Substitutions in an antibody Fv directed at an XRE family transcriptional regulator

The surface covered by this antibody Fv, on an XRE family transcriptional regulator from Burkholderiaceae, comprises the end of a largely basic helix, a short loop, a helix bearing acidic side chains and a neighbouring turn. Nothing was tested in an assay, so all structures and effects on binding are a model's predictions.

Target sequence: MERSTRNPVLVAFGATVRRLRKERSLSQEAFGDLCGIDRSYMGGIERGEHNLALINIMKIVQALGIQPSEFFRYLDDKYKEE

Starting Fv: VH: QVQLVQSGAEVKKPGASVKVSCKASGYTFTKDDMHWVRQAPGQGLEYMGWIFEDEDDTNYAQKFQGRVTMTRDTSISTVYMEVRRLRSDDTAVYYCATDDKDSFVWGQGTLVTVSS VL: DIVMTQSPSSLSASVGDRVTITCRASQNLYLLLHWYQHEPGKAPKLLIYAADRLAGGVTSRFSGSGSGTDFTLTISTLQPEDFATYYCLQMLKAVKTFGGGTKVDIK

Folding the sequences together gives this model.
């Protein structure tokens, strides 16, 4: 049951990453390379399929060139929309 | 392949408005972002703004805030960019561009000439 | 909006020369700066993304360096097809900003 429905937090996280990546005009492949995260994982991350460790979340935030607090403000906005 | 086809050249007087269309053909457009860039004669590329795919959210460069409006009609895969209160220094070739994979795909350009 | 100051605005060079172009940003971009090549009548072509990463299909004659506010594009051995205008583009903010461009002309 739970496994057939994606977690709203992960969906909002993925959408936030997708929006901010696209604002920077980076492909999923280029962004994965910049993050130091497996390129094949980025699509799944953006679709909310993966629950990332904090360390990997911080690699993403660093690659986006923003403060963690700013990232989580965007995440809050996306979560309200979901 | 995605192709962007823009409306034809226009000649306008100062104070008028111009609305340039950019129609996508190809399978991937309906949710893509659209960017607008212009190049005045003998000048470099100047970024104007962006309409975001998911929310029709817009972001305009400060220079164009209040004078530029970007809209989308997904039923015909078309984005519009309107510049109001035209001045002679708005004479330029206007390009639409979309993010496709690792590079922008660019329209052919639309020359807008503003002369009194 | 972030201001990008690109230099030089133009240069003349011969085939075989090493060419260096610089961009300075009004605020920290981290690594989020791209370099484009533009020939009139053609679409701009991405050369370098994220300051120093070579775009797919781009010859290794092109290289990028820098971070923060100062960035450099280098063409190690100029070829006839490299006579074009080059632009840096900041990718940190949704509202992008081009540098003023550098026209590379044949000497």
């Amino acid at each position: 049951m739970e496994r057939s429905t994606r977690n709203p937090v992960l969906v909002a996280f993925g959408a936030t990453v997708r929006r901010l990546r696209k604002e920077r005009s980076l492909s999923q492949e280029a962004f994965g390379d910049l993050c130091g995260i497996d390129r094949s994982y980025m699509g799944g991350i953006e679709r909310g399929e993966h629950n990332l460790a904090l360390i990997n979340i911080m690699k993403i935030v660093q690659a986006l060139g923003i403060q963690p607090s700013e990232f989580f403000r965007y995440l809050d906005d996306k979560y309200k929309e979901e | 392949q995605v192709q962007l086809v823009q409306s034809g050249a226009e000649v306008k007087k100062p104070g008028a408005s111009v609305k340039v269309s950019c129609k996508a053909s190809g399978y991937t457009f309906t949710k893509d972002d659209m960017h607008w860039v212009r190049q005045a004669p003998g000048q470099g590329l100047e970024y104007m703004g962006w309409i975001f795919e998911d929310e029709d959210d817009t972001n305009y460069a400060q220079k164009f805030q209040g004078r530029v409006t970007m809209t989308r009609d997904t039923s015909i895969s078309t984005v519009y960019m309107e510049v109001r209160r035209l001045r002679s220094d708005d004479t330029a070739v206007y390009y639409c561009a979309t993010d496709d994979k690792d590079s922008f795909v660019w329209g052919q350009g639309t020359l807008v000439t503003v002369s009194s | 909006d972030i201001v990008m100051t690109q230099s030089p605005s133009s240069l003349s060079a011969s085939v075989g020369d090493r060419v260096t172009i610089t961009c300075r940003a009004s605020q920290n971009l981290y690594l989020l700066l791209h370099w484009y090549q533009h020939e009139p009548g053609k679409a701009p072509k991405l050369l370098i993304y994220a300051a120093d990463r070579l775009a797919g299909g781009v010859t290794s004659r092109f290289s990028g360096s820098g971070s923060g506010t100062d960035f450099t594009l280098t063409i190690s051995t100029l070829q006839p097809e490299d006579f074009a205008t080059y632009y840096c583009l900041q990718m940190l903010k949704a509202v992008k900003t081009f540098g003023g461009g550098t026209k590379v002309d044949i000497k």

Numbering runs sequentially along each chain and follows no antibody scheme. Binder residues are marked heavy or light. Each variant is compared with the parent sequence, the best design up to that point.

Light Y49→L/R53→K/M91→D/K93→F makes the modelled interaction much weaker. In the parent sequence, light Y49 rests on target A30, light R53 pairs with target D33, and light M91 lies against target R24 and S25. The variant cannot be placed reliably on the target, so its contacts offer no explanation.

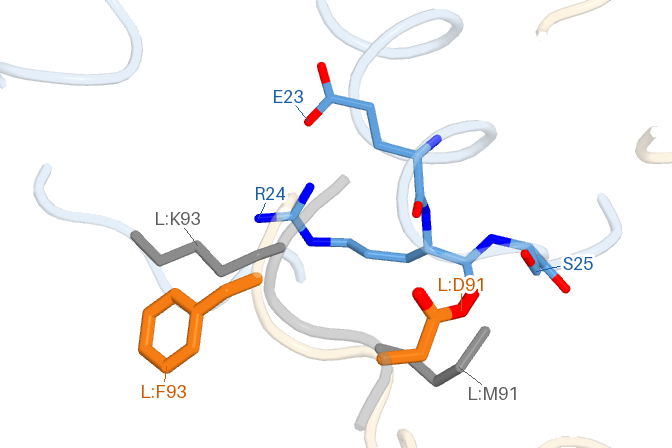
Light M91→D/K93→F beside target E23, R24 and S25, with old side chains gray, new ones orange and target residues blue. Here and below, any dashes link polar atoms that lie close in one sampled model; the description keeps to bonds found in a majority of the models.

With light M91→I alone, the modelled interaction gets stronger. The isoleucine, in CDR-L3, still meets target R24 but exchanges target S25 for L26. A branched hydrocarbon plausibly suits this leucine well enough to offset two heavy-chain salt bridges lost elsewhere. The substitution is kept.

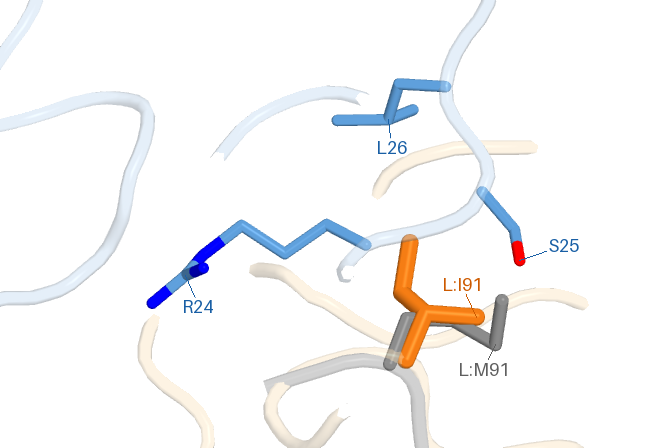
Light M91→I with target R24, S25 and L26.

Heavy F52→D/light I91→V weakens the modelled interaction. The CDR-H2 phenylalanine lies along target R19 and K22, whereas the aspartate finds no lasting partner. Valine, one carbon smaller than isoleucine, retains target R24 but no longer reaches L26. Either loss could be responsible.

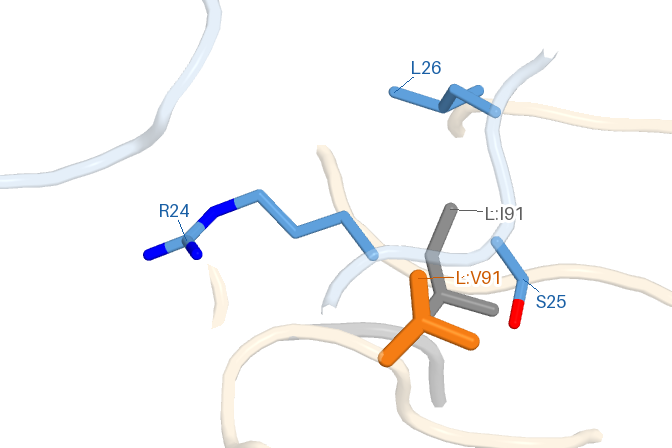
Light I91→V with target R24, S25 and L26.

Heavy F52→W/D99→A gives a stronger modelled interaction and becomes the parent sequence. Tryptophan maintains the contact with target R19, and in CDR-H3 an aspartate that only grazes the target loop gives way to an alanine seated against target S27. Removing a poorly paired charge may help, although the two effects are not separated.

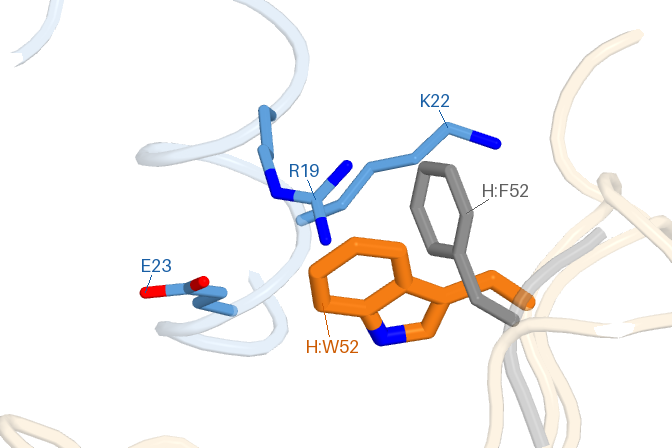
Heavy F52→W near target R19, K22 and E23.

The modelled interaction is much weaker after heavy F104→Y/light Y30→L/light Y49→L. Heavy Y104 adds a hydrogen bond to the target S25 backbone and light L30 stays on target G65, but light L49 scarcely reaches target A30. Heavy D102 also approaches the like-charged target D33. Leucine may be a poor replacement for the broad tyrosine ring at either light-chain site.

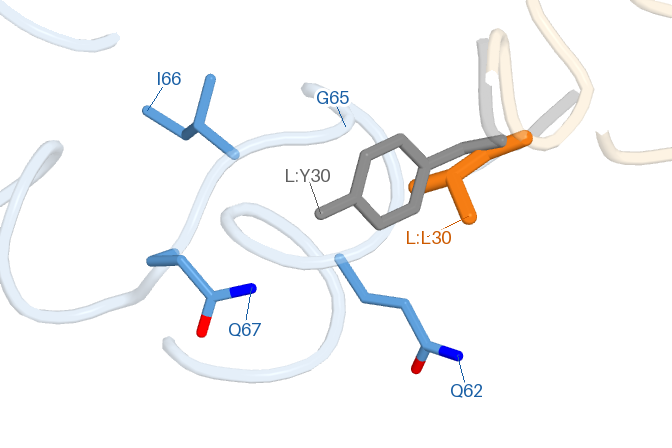
Light Y30→L near target Q62, G65, I66 and Q67.

Heavy W52→D leaves the modelled interaction essentially unchanged and is not retained. Packing against target R19 is traded for a salt bridge to target K22, which heavy D33 also engages. An aromatic ring and an acid thus appear to be comparable ways of meeting this basic helix.

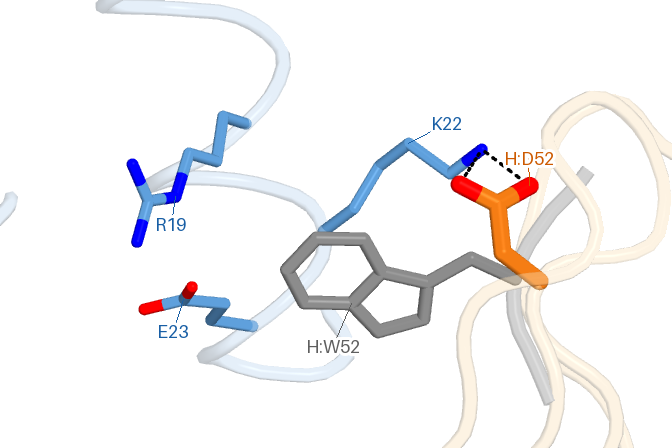
Heavy W52→D near target R19, K22 and E23.

With heavy W52→D/heavy K101→G/light I91→V, the modelled interaction gets weaker. Heavy D52 again pairs with target K22, and heavy G101 preserves a backbone hydrogen bond to target S27. The valine is the likeliest cause, since it touches target R24 in place of L26, a contact it has failed to make before.

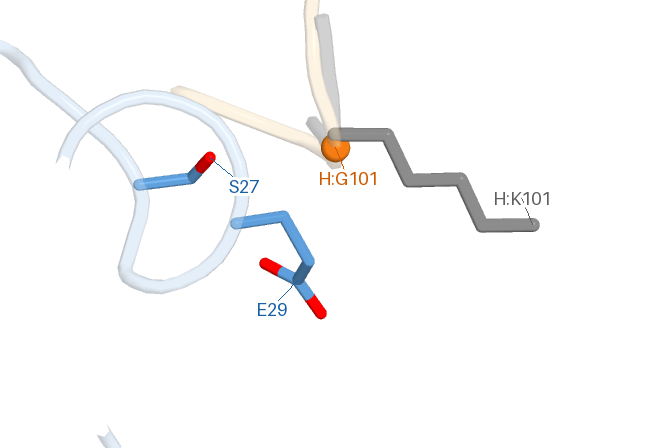
Heavy K101→G beside target S27 and E29.

Heavy D33→N/K101→G makes little difference to the modelled interaction, and the parent sequence stands. Where the CDR-H1 aspartate only brushes target K22, asparagine lies against it and hydrogen bonds to its backbone. The glycine still bonds to target S27. Light-chain contacts with target E23 and S25 are lost, perhaps cancelling any gain.

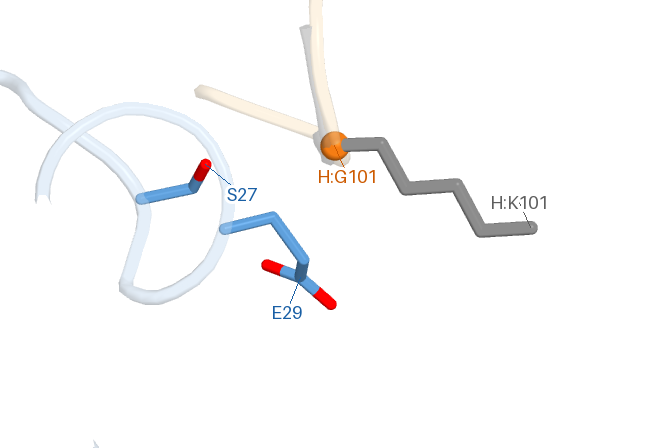
Heavy K101→G with target S27 and E29.

After heavy F29→N/light Y30→H, the modelled interaction is about the same, and neither substitution is kept. Heavy position 29 makes no stable target contact with either side chain. Histidine covers target G65 as tyrosine does and adds a hydrogen bond to its backbone, suggesting that another flat ring can serve against the exposed glycine.

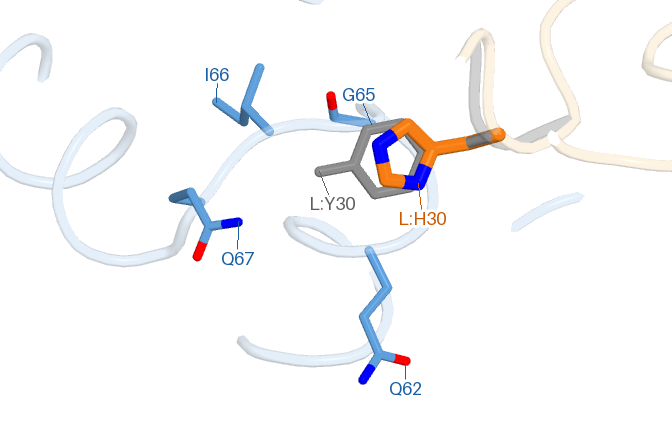
Light Y30→H near target Q62, G65, I66 and Q67.

Light Y30→Q/H34→Y/R53→S greatly weakens the modelled interaction. Light Y34 gains contacts with target S25 and L26, but the serine loses the arginine's hydrogen bond to the target D33 backbone, and light L32 leaves target R24. Glutamine still touches target G65, though without a ring. The cost cannot be assigned to one substitution.

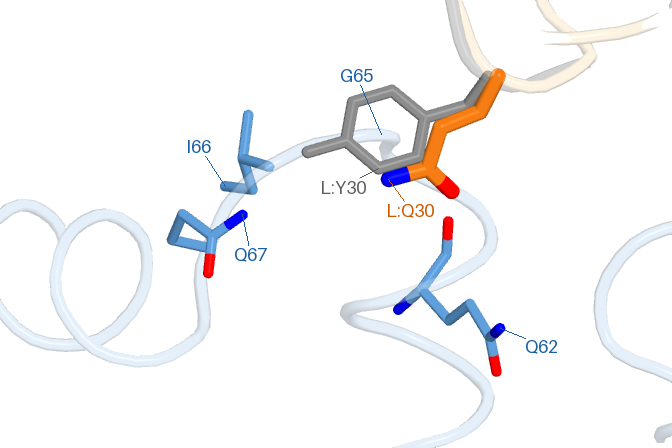
Light Y30→Q near target Q62, G65, I66 and Q67.

Heavy K31→D/D33→N/D100→Y/D102→K strengthens the modelled interaction, and all four are carried forward. Heavy K102 reaches target E29 and forms a salt bridge with target D33, where the former aspartate had only a glancing contact with target S27. Heavy D31 sits at the fringe of target R18, R21 and K22, heavy N33 bonds to the target K22 backbone, and heavy Y100 hardly engages. Both charge reversals complement the nearby target surface, a plausible source of the gain.

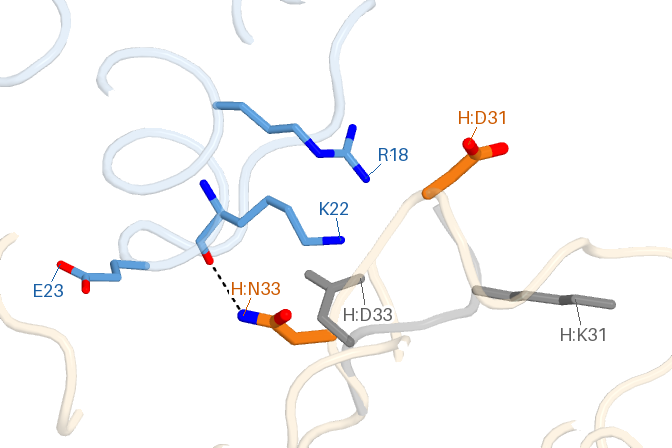
Heavy K31→D/D33→N near target R18, K22 and E23, with the old binder laid onto the new pose.

Heavy D31→S/light R53→T yields a weaker modelled interaction. The serine is as peripheral as the aspartate but lacks its charge, and the threonine gives up the arginine's salt bridge, hydrogen bond and packing at target D33. A new salt bridge from heavy D32 to target R21 apparently does not compensate.

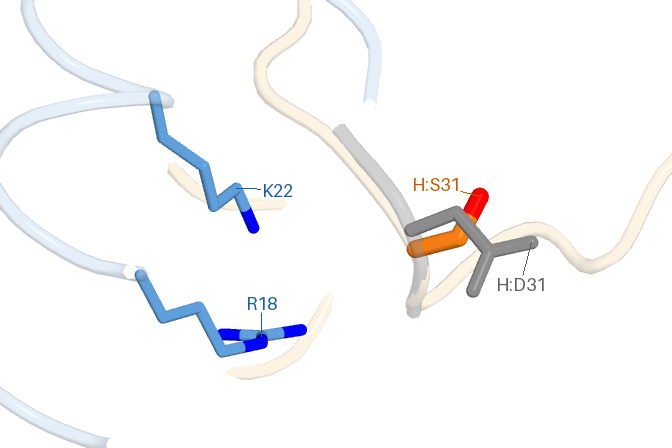
Heavy D31→S beside target R18 and K22.

With heavy A99→G/heavy K101→R/light Y30→T/light A94→F, the modelled interaction becomes far weaker. The arginine pairs with target E29 but also comes near the positive target R39, and the phenylalanine settles on target E23. Glycine largely loses the alanine's contact with target S27. At target G65, threonine replaces the ring and light L92 loses contact, so poorer packing at both sites may contribute.

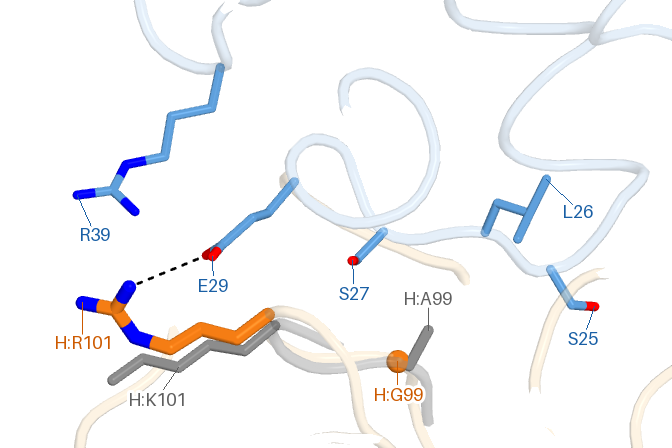
Heavy A99→G/K101→R with target S25, L26, S27, E29 and R39.

Heavy D54→E has no appreciable effect on the modelled interaction and is not adopted. The longer side chain forms salt bridges with target R18 and K22, where aspartate has no steady contact. These pairs may only just repay the cost of removing water from the charges and ordering flexible side chains.

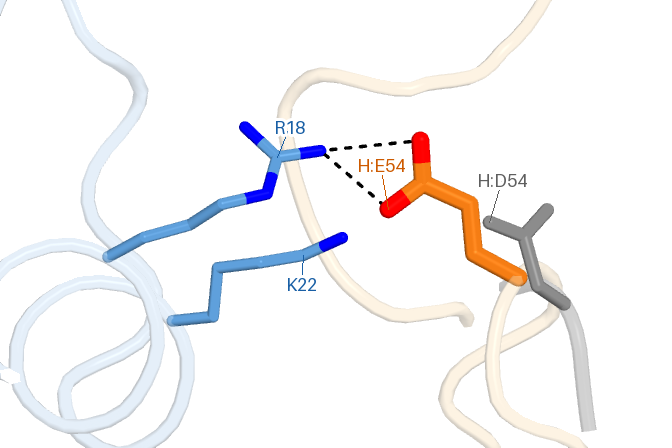
Heavy D54→E beside target R18 and K22.

Heavy W52→D/K101→G/F104→S makes the modelled interaction stronger and becomes the parent sequence. The aspartate replaces packing on target R19 and K22 with a salt bridge to the latter, the glycine keeps its bond to target S27, and the serine gives up the phenylalanine's contact with target S25. Elsewhere, heavy D32, W50 and A99 gain target R21, E23 and L26, respectively. Smaller side chains may let the heavy-chain loops settle more closely, but no single substitution can be credited.

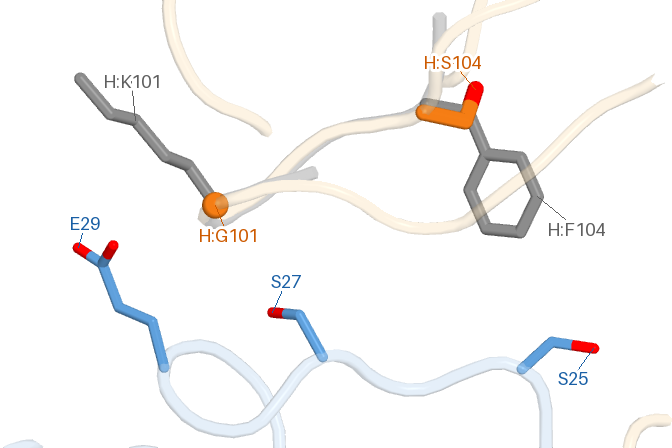
Heavy K101→G/F104→S with target S25, S27 and E29.

Under heavy D54→E/heavy G101→S/light Y49→F/light R53→G, the modelled interaction holds about level, and the parent sequence is retained. Glycine loses the arginine's contacts with target D33 and L34, while phenylalanine keeps a ring on target A30. The glutamate adds a salt bridge to target K22 and the serine a hydrogen bond to target E29. Light R53 is therefore dispensable in this combination, possibly because the gains balance its loss.

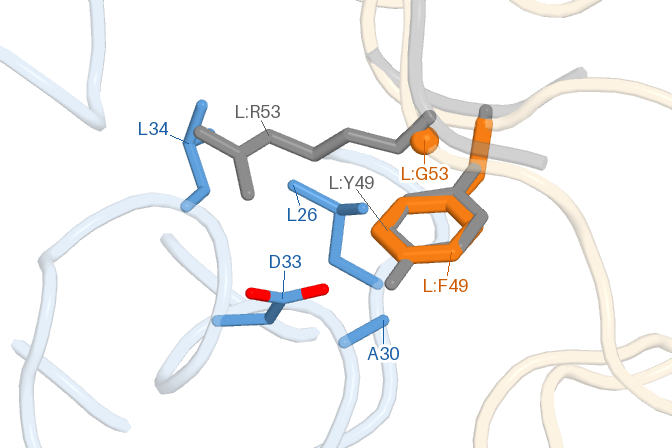
Light Y49→F/R53→G near target L26, A30, D33 and L34.

Heavy N33→D/light Y49→I/light I91→L/light K96→Y leaves the modelled interaction much weaker. The aspartate exchanges a hydrogen bond to the target K22 backbone for salt bridges to target R19 and K22, and the tyrosine preserves the lysine's bond to the target E23 backbone. However, light I49 only skims target A30 and light L91 misses target L26. Lost packing probably outweighs the added charge pairs.

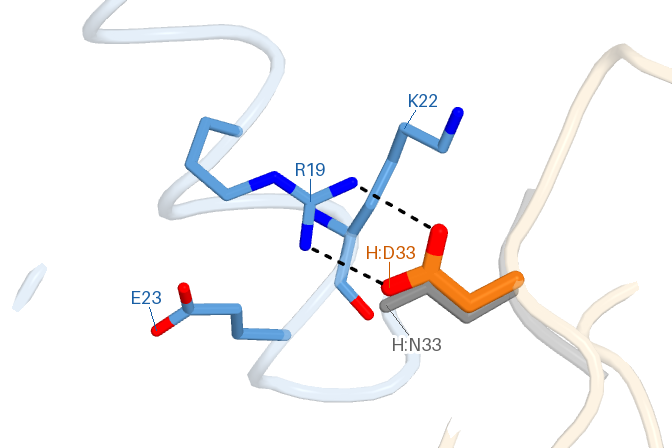
Heavy N33→D near target R19, K22 and E23.

The best design carries heavy K31→D/D33→N/F52→D/D99→A/D100→Y/K101→G/D102→K/F104→S and light M91→I. Its modelled interaction is much stronger than that of the starting Fv, and its interface is predicted with confidence.

Final Fv: VH: QVQLVQSGAEVKKPGASVKVSCKASGYTFTDDNMHWVRQAPGQGLEYMGWIDEDEDDTNYAQKFQGRVTMTRDTSISTVYMEVRRLRSDDTAVYYCATAYGKSSVWGQGTLVTVSS VL: DIVMTQSPSSLSASVGDRVTITCRASQNLYLLLHWYQHEPGKAPKLLIYAADRLAGGVTSRFSGSGSGTDFTLTISTLQPEDFATYYCLQILKAVKTFGGGTKVDIK

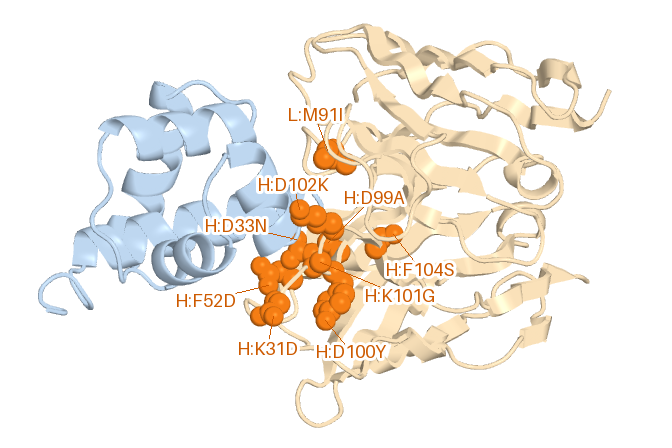
The whole final complex, with the target pale blue, the binder pale orange and side chains that differ from the start as orange spheres.

The predictions favor a binder that matches the charge of each helix and fits closely over the loop between them. Acids at heavy 31, 32, 52, 54 and 57 face target R18, R19, R21 and K22, although tryptophan serves comparably at heavy 52. Heavy K102 and light R53 face target D33. Heavy N33, light K96 and light H34 hydrogen bond to the backbone of target K22, E23 and S25, respectively, and small residues at heavy 99, 101 and 104 accompany the best fit at the loop. In the light chain, the predictions favor isoleucine at 91 against target L26, and rings at 49 and 30 over target A30 and G65.

They disfavor valine, leucine or aspartate at light 91 and non-aromatic residues at light 30 or 49, although these appear only in combined substitutions. Removing light R53 usually accompanies a weaker modelled interaction, and adding a salt bridge does not by itself ensure a stronger one.